Mutating a nanobody against a bacterial N-acetyltransferase

The target is an N-acetyltransferase from a Trueperaceae bacterium.

Target sequence: MSRASSSSEPEVKHNPAQQRFEIVLEEGTAVLVYMKVGDTLIFHHTEVPEALEGKGLASLLAKTGLDFVRENHITAGALCPFVKGYVEKHPEYQDLIKLRH

Starting nanobody, numbered sequentially along its chain: QVQLQESGGGLVQAGGSLRLSCKASGIIFSLYPMTWYRQAPGKERELVALITTGGSSGTVDSVKGRFTISRDNVQNTVYLEMNNLKPEDTAVYYCNAYLQETNADYWGQGTQVTVSS

Here is the predicted structure of the unmutated complex.
Amino acid sequence: MSRASSSSEPEVKHNPAQQRFEIVLEEGTAVLVYMKVGDTLIFHHTEVPEALEGKGLASLLAKTGLDFVRENHITAGALCPFVKGYVEKHPEYQDLIKLRH
Amino acid sequence: QVQLQESGGGLVQAGGSLRLSCKASGIIFSLYPMTWYRQAPGKERELVALITTGGSSGTVDSVKGRFTISRDNVQNTVYLEMNNLKPEDTAVYYCNAYLQETNADYWGQGTQVTVSS
Repeated sequence: MSRASSSSEPEVKHNPAQQRFEIVLEEGTAVLVYMKVGDTLIFHHTEVPEALEGKGLASLLAKTGLDFVRENHITAGALCPFVKGYVEKHPEYQDLIKLRH
Repeated sequence: QVQLQESGGGLVQAGGSLRLSCKASGIIFSLYPMTWYRQAPGKERELVALITTGGSSGTVDSVKGRFTISRDNVQNTVYLEMNNLKPEDTAVYYCNAYLQETNADYWGQGTQVTVSS
């Protein structure tokens, strides 16, 4: 019942207690992990279980995390390779990046 | 030339404490955020903590409440105070500065922390 006709795009949940955005599926959990420093979310680790690779989940996590930063009028850091690459391909998020490596 | 030198590592029993230092030279230290990373055998280097020029700081979740990063801009030194150490904290610890002017990361040589059970 819960995943019937609208399961084409998985739900991203924000878990602020564990400083991460996550997609929880039967096959595993994909995560984008951040560290909060003042008013900046430093995205430092992206992990997608191998069973879930190739489905665009890391991109969905990055988009959701960066949209959250914009909606909350804060800034982001892109320390993990995936988010760094995502921002390079999606320049609309570059104005949000305060800390970069 | 930019130089970062870590010190303060060693062998400590679980539950113990250590304070790491990283002394910087060749830069105007107060202008740059400072970062600690660590690398355990067989693992990738991972972020531990960051402190901004203004003194705002944060740690990754696995060390939250146990590790504290601070800086002394007079001594050009960043510190990592590590409390309630666990065997899984065993790693080489590196300090890092990213300089926008050179678009490059600068790393120290690292200091070994070994936590025995």

Every structure and binding outcome here is computed, with no measured affinity behind it.

Problem 1. In the nanobody, Leu50 goes to Gly, Gly58 to Gln and Asn103 to Val. In CDR2, Leu50 rests against target Val37 and Gly58 grazes target Met35, Lys36 and Val37; Asn103, in CDR3, has no lasting contact. How does this variant compare with the start?

Solution. It is far less likely to bind, by the model, so the starting design remains the current lead. No reliable binding pose emerges. Removing the leucine may cost hydrophobic packing, though three simultaneous mutations cannot be judged separately.

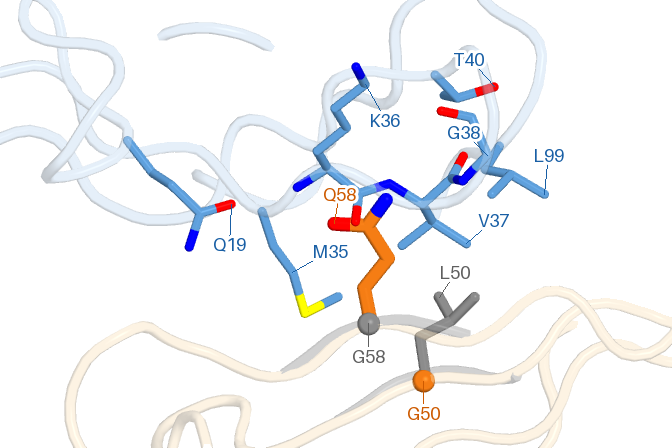
Gly58 to Gln and Leu50 to Gly are overlaid on the lead's pose near target Met35 and Val37, with old side chains gray, new ones orange and target residues blue. The close-ups each come from a single predicted structure, whose polar contacts are dashed; the discussion ignores those that don't recur across predictions.

Problem 2. What if CDR2 takes Leu50 to Phe, Ser56 to Leu and Gly58 to Ser? All three original residues meet target Val37, and Ser56 also brushes target Gly38.

Solution. The predicted effect is strongly negative, and the model cannot place the binder with confidence. Phenylalanine keeps position 50 hydrophobic, but its ring may fit poorly.

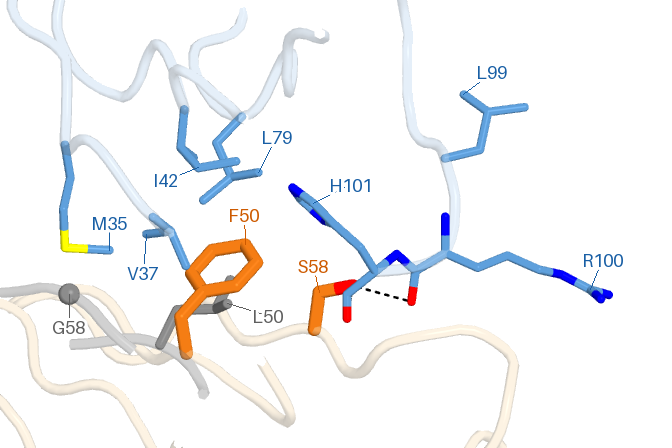
Leu50 to Phe and Gly58 to Ser appear with target Met35, Val37 and Leu79.

Problem 3. Take Ile28 to Thr in CDR1, Gly58 to Ser, and Leu99 to Asp in CDR3. Of these binder residues, only Gly58 keeps even light contact, along the target strand from Met35 to Val37. What follows?

Solution. The variant is inferior by the score, with no dependable pose. Serine may crowd the strand, or the other mutations may alter the loops indirectly.

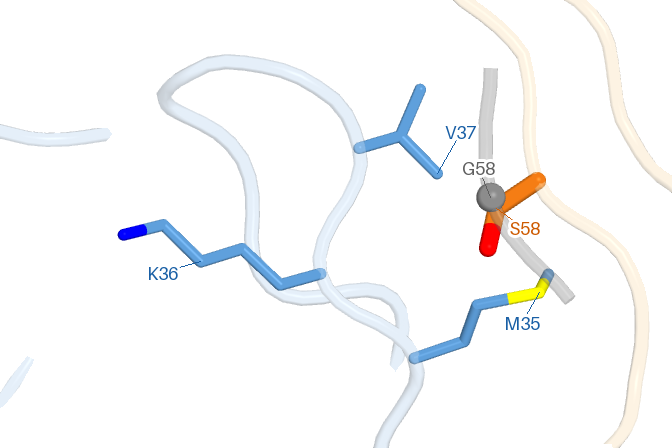
Gly58 to Ser is shown beside target Met35, Lys36 and Val37.

Problem 4. How do Pro33 to Val, Ser56 to Trp and Gly58 to Trp fare? Pro33, in CDR1, skims target Leu99, while the other two lie lightly against target Val37.

Solution. Binding becomes much less likely, by the model, and the new contacts are uncertain. Two large indole rings may be more than this stretch of CDR2 can accommodate.

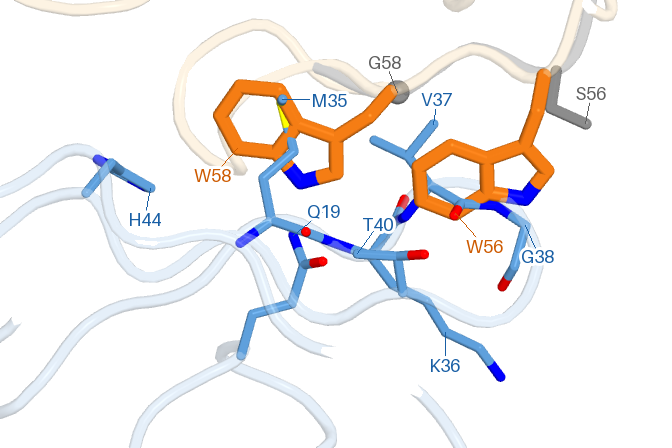
Gly58 to Trp and Ser56 to Trp are overlaid on the lead's pose by target Met35 through Gly38.

Problem 5. Consider Thr35 to Leu, Gly58 to Val and Thr59 to Asn. Binder Thr35 grazes target His101, Gly58 borders the strand, and Thr59 brushes target Gln19 and Met35. What is the effect?

Solution. By the score, the variant is far inferior. Its placement is unresolved. Valine branches close to the backbone and may be awkward where glycine needs almost no room.

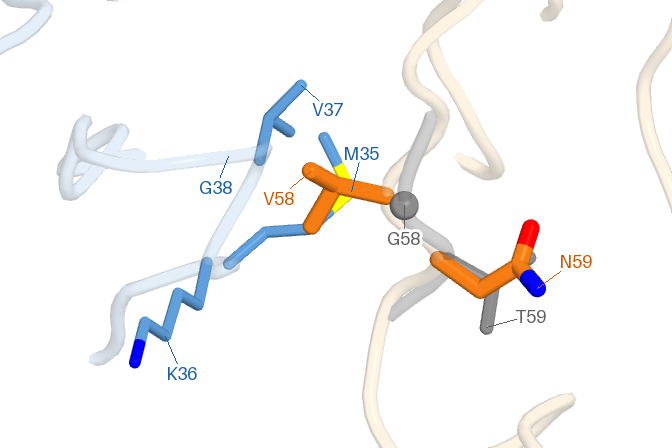
Gly58 to Val and Thr59 to Asn are superimposed on the lead's pose near target Met35 through Gly38.

Problem 6. What comes of Leu50 to Trp, Gly58 to Val and Asn103 to Pro? The first two positions face target Val37, while Asn103 has no regular partner.

Solution. The predicted effect is heavily negative, and no convincing complex forms in the model. Added bulk could obstruct the strand, and proline could restrict CDR3.

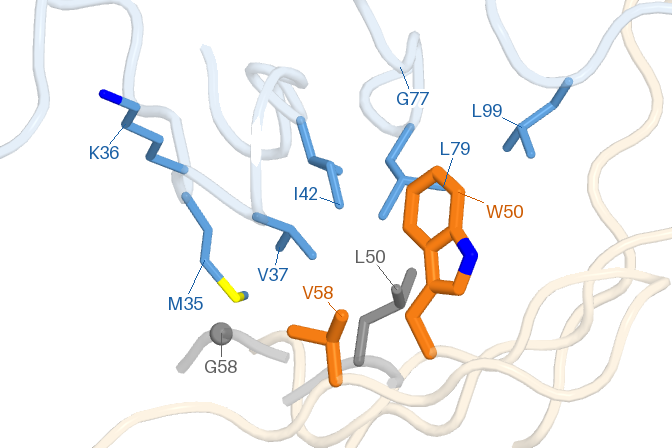
Leu50 to Trp and Gly58 to Val appear among target Met35, Val37 and Ile42.

Problem 7. A variant combines Ser57 to Thr, Gly58 to Lys and Tyr98 to Lys. Ser57 and Gly58 both skim target Lys36 and Val37; Tyr98, in CDR3, leans on target Arg100 and His101. Does it help or hurt?

Solution. The model makes it far less likely to bind and finds no trustworthy pose. Plausibly, aromatic packing is lost while positive charges arrive near target Lys36 and Arg100.

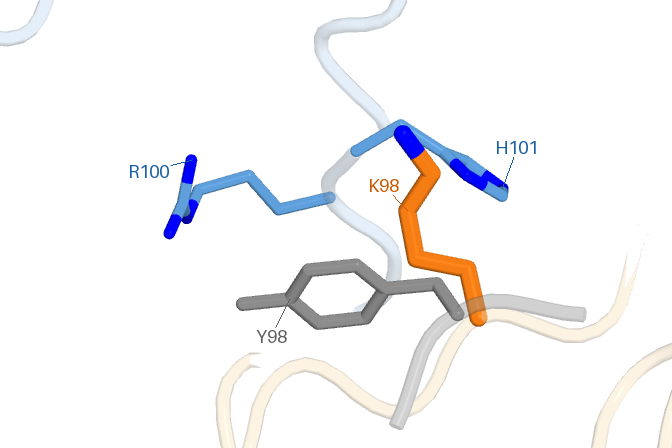
Tyr98 to Lys is overlaid on the lead's pose beside target Arg100 and His101.

Problem 8. Suppose Gly58, Thr59 and Asp105 each go to Asn. The first two lightly touch target Met35, and Asp105, in CDR3, hydrogen-bonds to target His101. What happens?

Solution. The result is much inferior by the score, with no settled pose. Asparagine can still form hydrogen bonds, but its neutral amide may suit the histidine less than a carboxylate does.

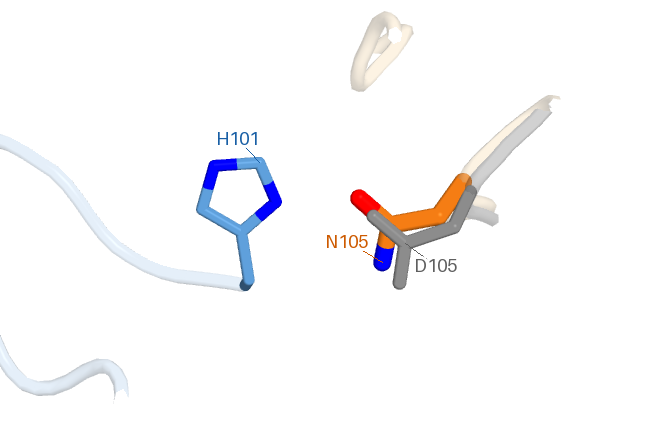
Asp105 to Asn is superimposed on the lead's pose next to target His101.

Problem 9. Now try Leu50 to Ile, Gly58 to Asp and Asn103 to Asp. Leu50 presses on target Val37, Gly58 grazes it, and Asn103 lacks a steady contact. How does this compare?

Solution. The predicted effect is large and negative. The contacts cannot be read reliably. Isoleucine is a modest change, so suspicion falls on the lost glycine, without proof.

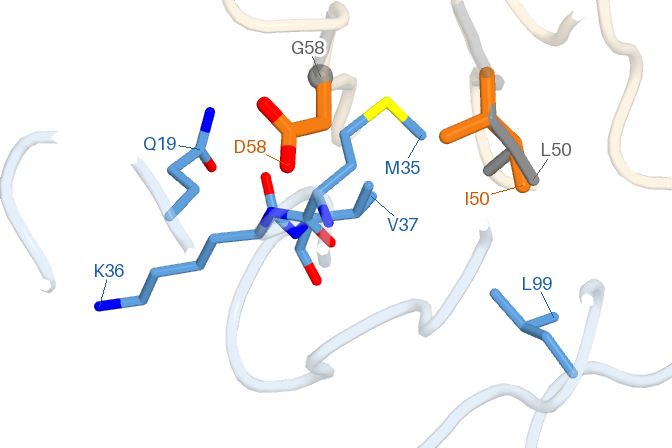
Leu50 to Ile and Gly58 to Asp are overlaid on the lead's pose near target Met35, Lys36 and Val37.

Problem 10. What about Gly58 to Arg, Asn96 to Gly and Tyr98 to Asn? Gly58 adjoins the target strand, Asn96 just reaches target His101, and Tyr98 lies against target Arg100 and His101.

Solution. This variant is much less likely to bind, by the model, which leaves its position in doubt. It may disturb the strand and loop contacts at once.

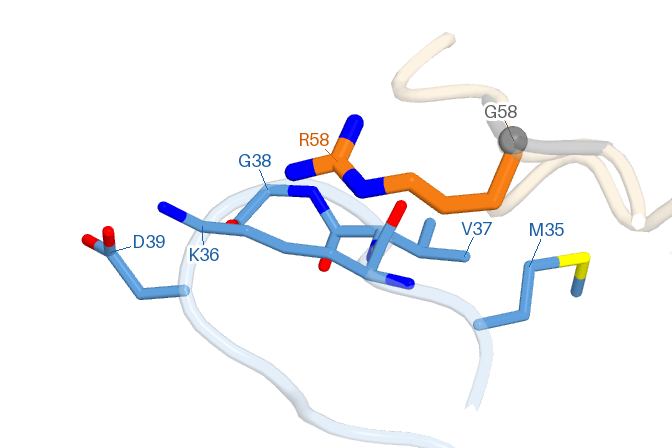
Gly58 to Arg is laid over the lead's pose along target Met35 through Asp39.

Problem 11. The mutations are Ser57 to Thr, Gly58 to Phe and Leu99 to Ser. The first two sites brush target Lys36 and Val37; binder Leu99 has no persistent contact. Which way does the prediction move?

Solution. The predicted effect is sharply negative, without a credible pose. Small, charged and aromatic replacements for Gly58 have all appeared in losing variants, suggesting a need for glycine's size or backbone freedom.

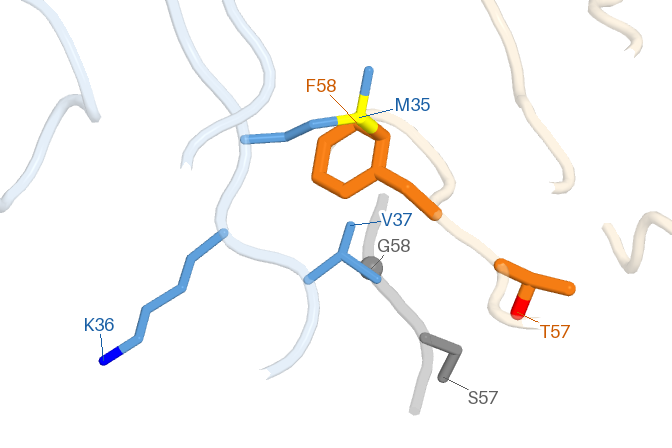
Gly58 to Phe and Ser57 to Thr are drawn with target Met35, Lys36 and Val37.

Problem 12. How does the binder respond to Pro33 to Arg, Gly58 to Asp and Tyr98 to His? Pro33 grazes target Leu99, Gly58 skims the strand, and Tyr98 rests on target Arg100 and His101.

Solution. It is far inferior by the score and cannot be confidently positioned. Histidine's smaller ring may not replace tyrosine, and arginine may be unwelcome beside the target's basic loop.

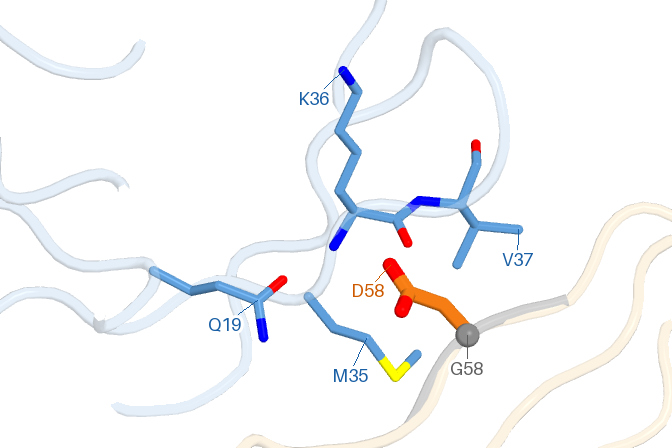
Gly58 to Asp is overlaid on the lead's pose near target Gln19, Met35 and Val37.

Problem 13. Consider Leu50 to Tyr, Ser56 to Asp and Tyr98 to Thr. Leu50 and, more faintly, Ser56 contact target Val37, while Tyr98 meets target Arg100 and His101. What is the outcome?

Solution. By the model, binding is far less likely, and no clear pose results. Gly58 is intact here, so replacing two packing residues is a reasonable explanation.

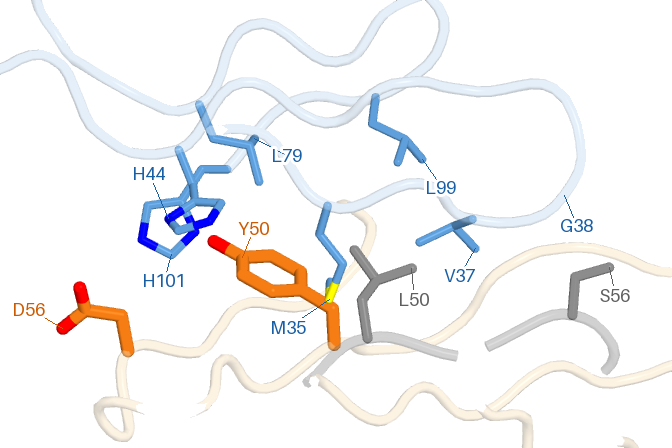
Leu50 to Tyr and Ser56 to Asp appear with target Met35, Val37 and Gly38.

Problem 14. What do Thr35 to His, Thr59 to Trp and Tyr98 to Asp do together? Thr35 brushes target His101, Thr59 brushes target Gln19 and Met35, and Tyr98 sits against target Arg100 and His101.

Solution. Their predicted effect is negative, and the pose is uncertain. Aspartate could in principle pair with target Arg100, but it lacks the broad ring that this site seems to favor.

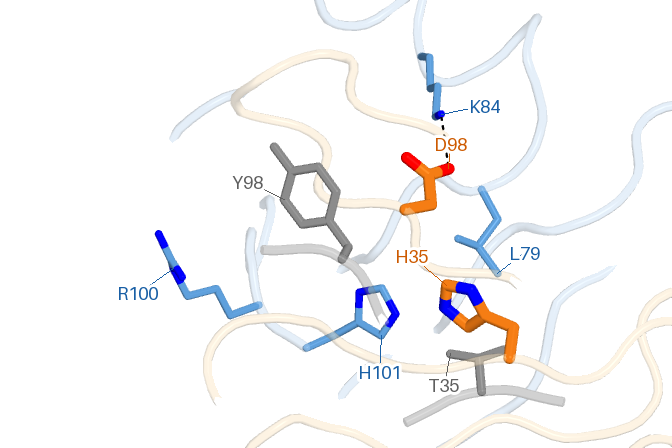
Tyr98 to Asp and Thr35 to His are shown near target Leu79, Arg100 and His101.

Problem 15. Take Thr35 to Asn, Ser56 to Pro and Gly58 to Trp. All three original contacts are light: Thr35 with target His101, the others around target Val37. How does the variant fare?

Solution. It is inferior by the score and has no reliable placement. Proline and tryptophan may distort CDR2. No contacts explain why the loss is smaller than in the earlier Trp58 variant.

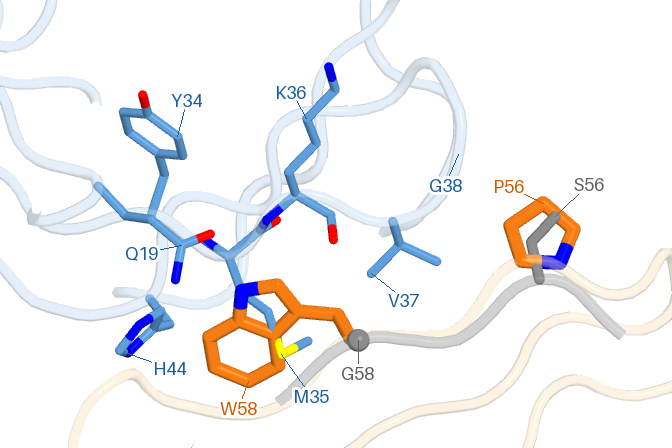
Gly58 to Trp and Ser56 to Pro are superimposed on the lead's pose by target Tyr34 through Gly38.

Problem 16. What follows from Thr59 to Trp, Asn96 to Ser and Asn103 to Glu? Thr59 skims target Gln19 and Met35, Asn96 skims target His101, and Asn103 has no consistent partner.

Solution. The variant is less likely to bind, by the model, leaving the start as the current lead. Trp59 touches the same residues just as lightly, and neither Ser96 nor Glu103 holds a contact. Leu50 gains packing against target Met35. These small shifts do not clearly explain the decline.

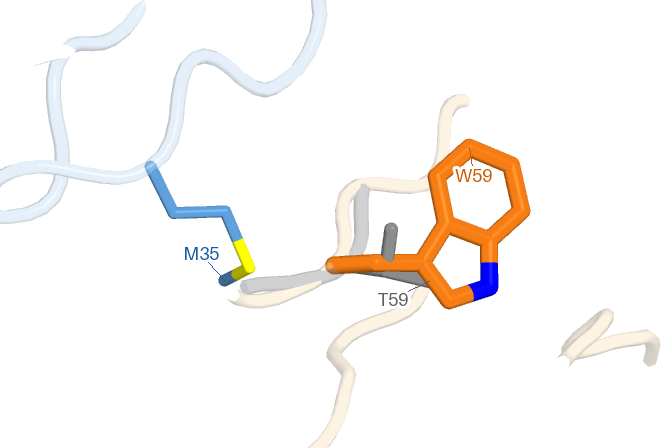
Thr59 to Trp is drawn beside target Met35.

Problem 17. Suppose Pro33 goes to Trp, Ser57 to Met and Asn103 to Asp. Pro33 grazes target Leu99, Ser57 grazes target Lys36 and Val37, and Asn103 makes no lasting contact. What is the effect?

Solution. The predicted effect is strongly positive, and this variant becomes the current lead, carrying all three mutations forward. Trp33 lies against target Lys98 and Leu99, Asp103 rests on target Arg100, and Met57 stays in light contact. Elsewhere, Ser56 settles against target Val37, Gln100 meets target Lys98, and Tyr98 trades packing on target His101 for target Leu99. The indole probably adds nonpolar contact, while aspartate may complement the arginine's charge, but neither can be credited alone. Asp103 also appeared in Problem 9, so a losing variant need not condemn each of its mutations.

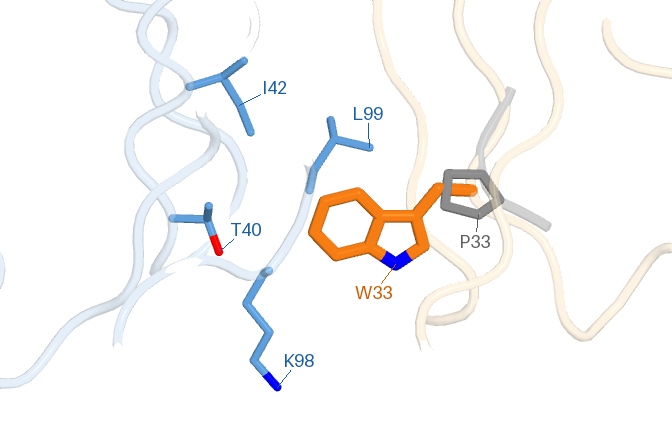
Pro33 to Trp is shown with target Thr40, Ile42, Lys98 and Leu99.

Problem 18. The current lead takes Trp33 to Val, Ser56 to Lys and Met57 to Trp. Trp33 presses on target Lys98 and Leu99, Ser56 rests on target Val37, and Met57 brushes target Lys36 and Val37. How does this compare?

Solution. The variant is superior by the score and becomes the current lead. Val33 only grazes target Leu99, Lys56 skims target Val37 and Gly38, and Trp57 lightly spans target Lys36 through Gly38. Leu50 adds packing against target Met35, Tyr98 regains target His101, and Gln100 shifts from target Lys98 to Leu99. Binder Asp61 loses a hydrogen bond to target Gln19, and Asp105 loses packing against target His101. The mutated residues' own contacts do not explain the gain; perhaps together they let their neighbors seat better.

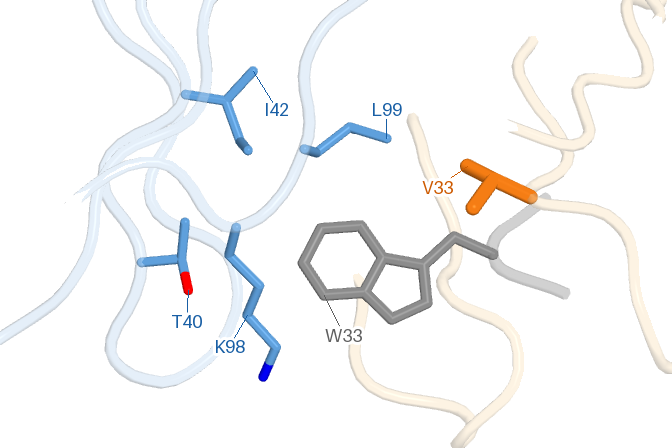
Trp33 to Val is shown with target Thr40, Ile42, Lys98 and Leu99.

This last variant is the best overall and far superior to the start by the score. Its net mutations are Pro33 to Val, Ser56 to Lys, Ser57 to Trp and Asn103 to Asp, and its interface is confidently predicted.

Final sequence: QVQLQESGGGLVQAGGSLRLSCKASGIIFSLYVMTWYRQAPGKERELVALITTGGKWGTVDSVKGRFTISRDNVQNTVYLEMNNLKPEDTAVYYCNAYLQETDADYWGQGTQVTVSS

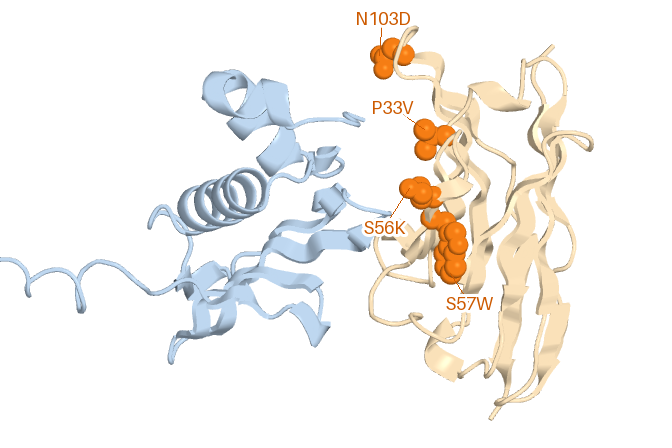
The whole final complex shows the target in pale blue, the binder in pale orange and the side chains that differ from the start as orange spheres.

The predictions favor a binder that engages two parts of this target. Against the strands, they favor medium-sized aliphatic side chains: framework Leu47 on target Met35 and His44, Leu50 on target Met35 and Val37, and Val60 on target His44. Nearby, binder Asp61 rests against target Gln18.

At the target's terminal loop, they favor an aromatic ring supported by polar and acidic groups from CDR3. Tyr98 lies against target Leu99 and His101, Gln100 also meets target Leu99, and both hydrogen-bond to the backbone of target Arg100. Asp105 hydrogen-bonds to target His101, and both improved designs carry Asp103. Those designs also share hydrophobic residues at binder positions 33 and 57, where there appears to be room for variation.

The predictions argue against replacing Gly58, reshaping Leu50 or exchanging Tyr98 for a smaller polar or charged residue and, on the evidence of one variant, against neutralizing Asp105. Each of those changes came with other mutations, so these preferences are inferred from patterns across the variants.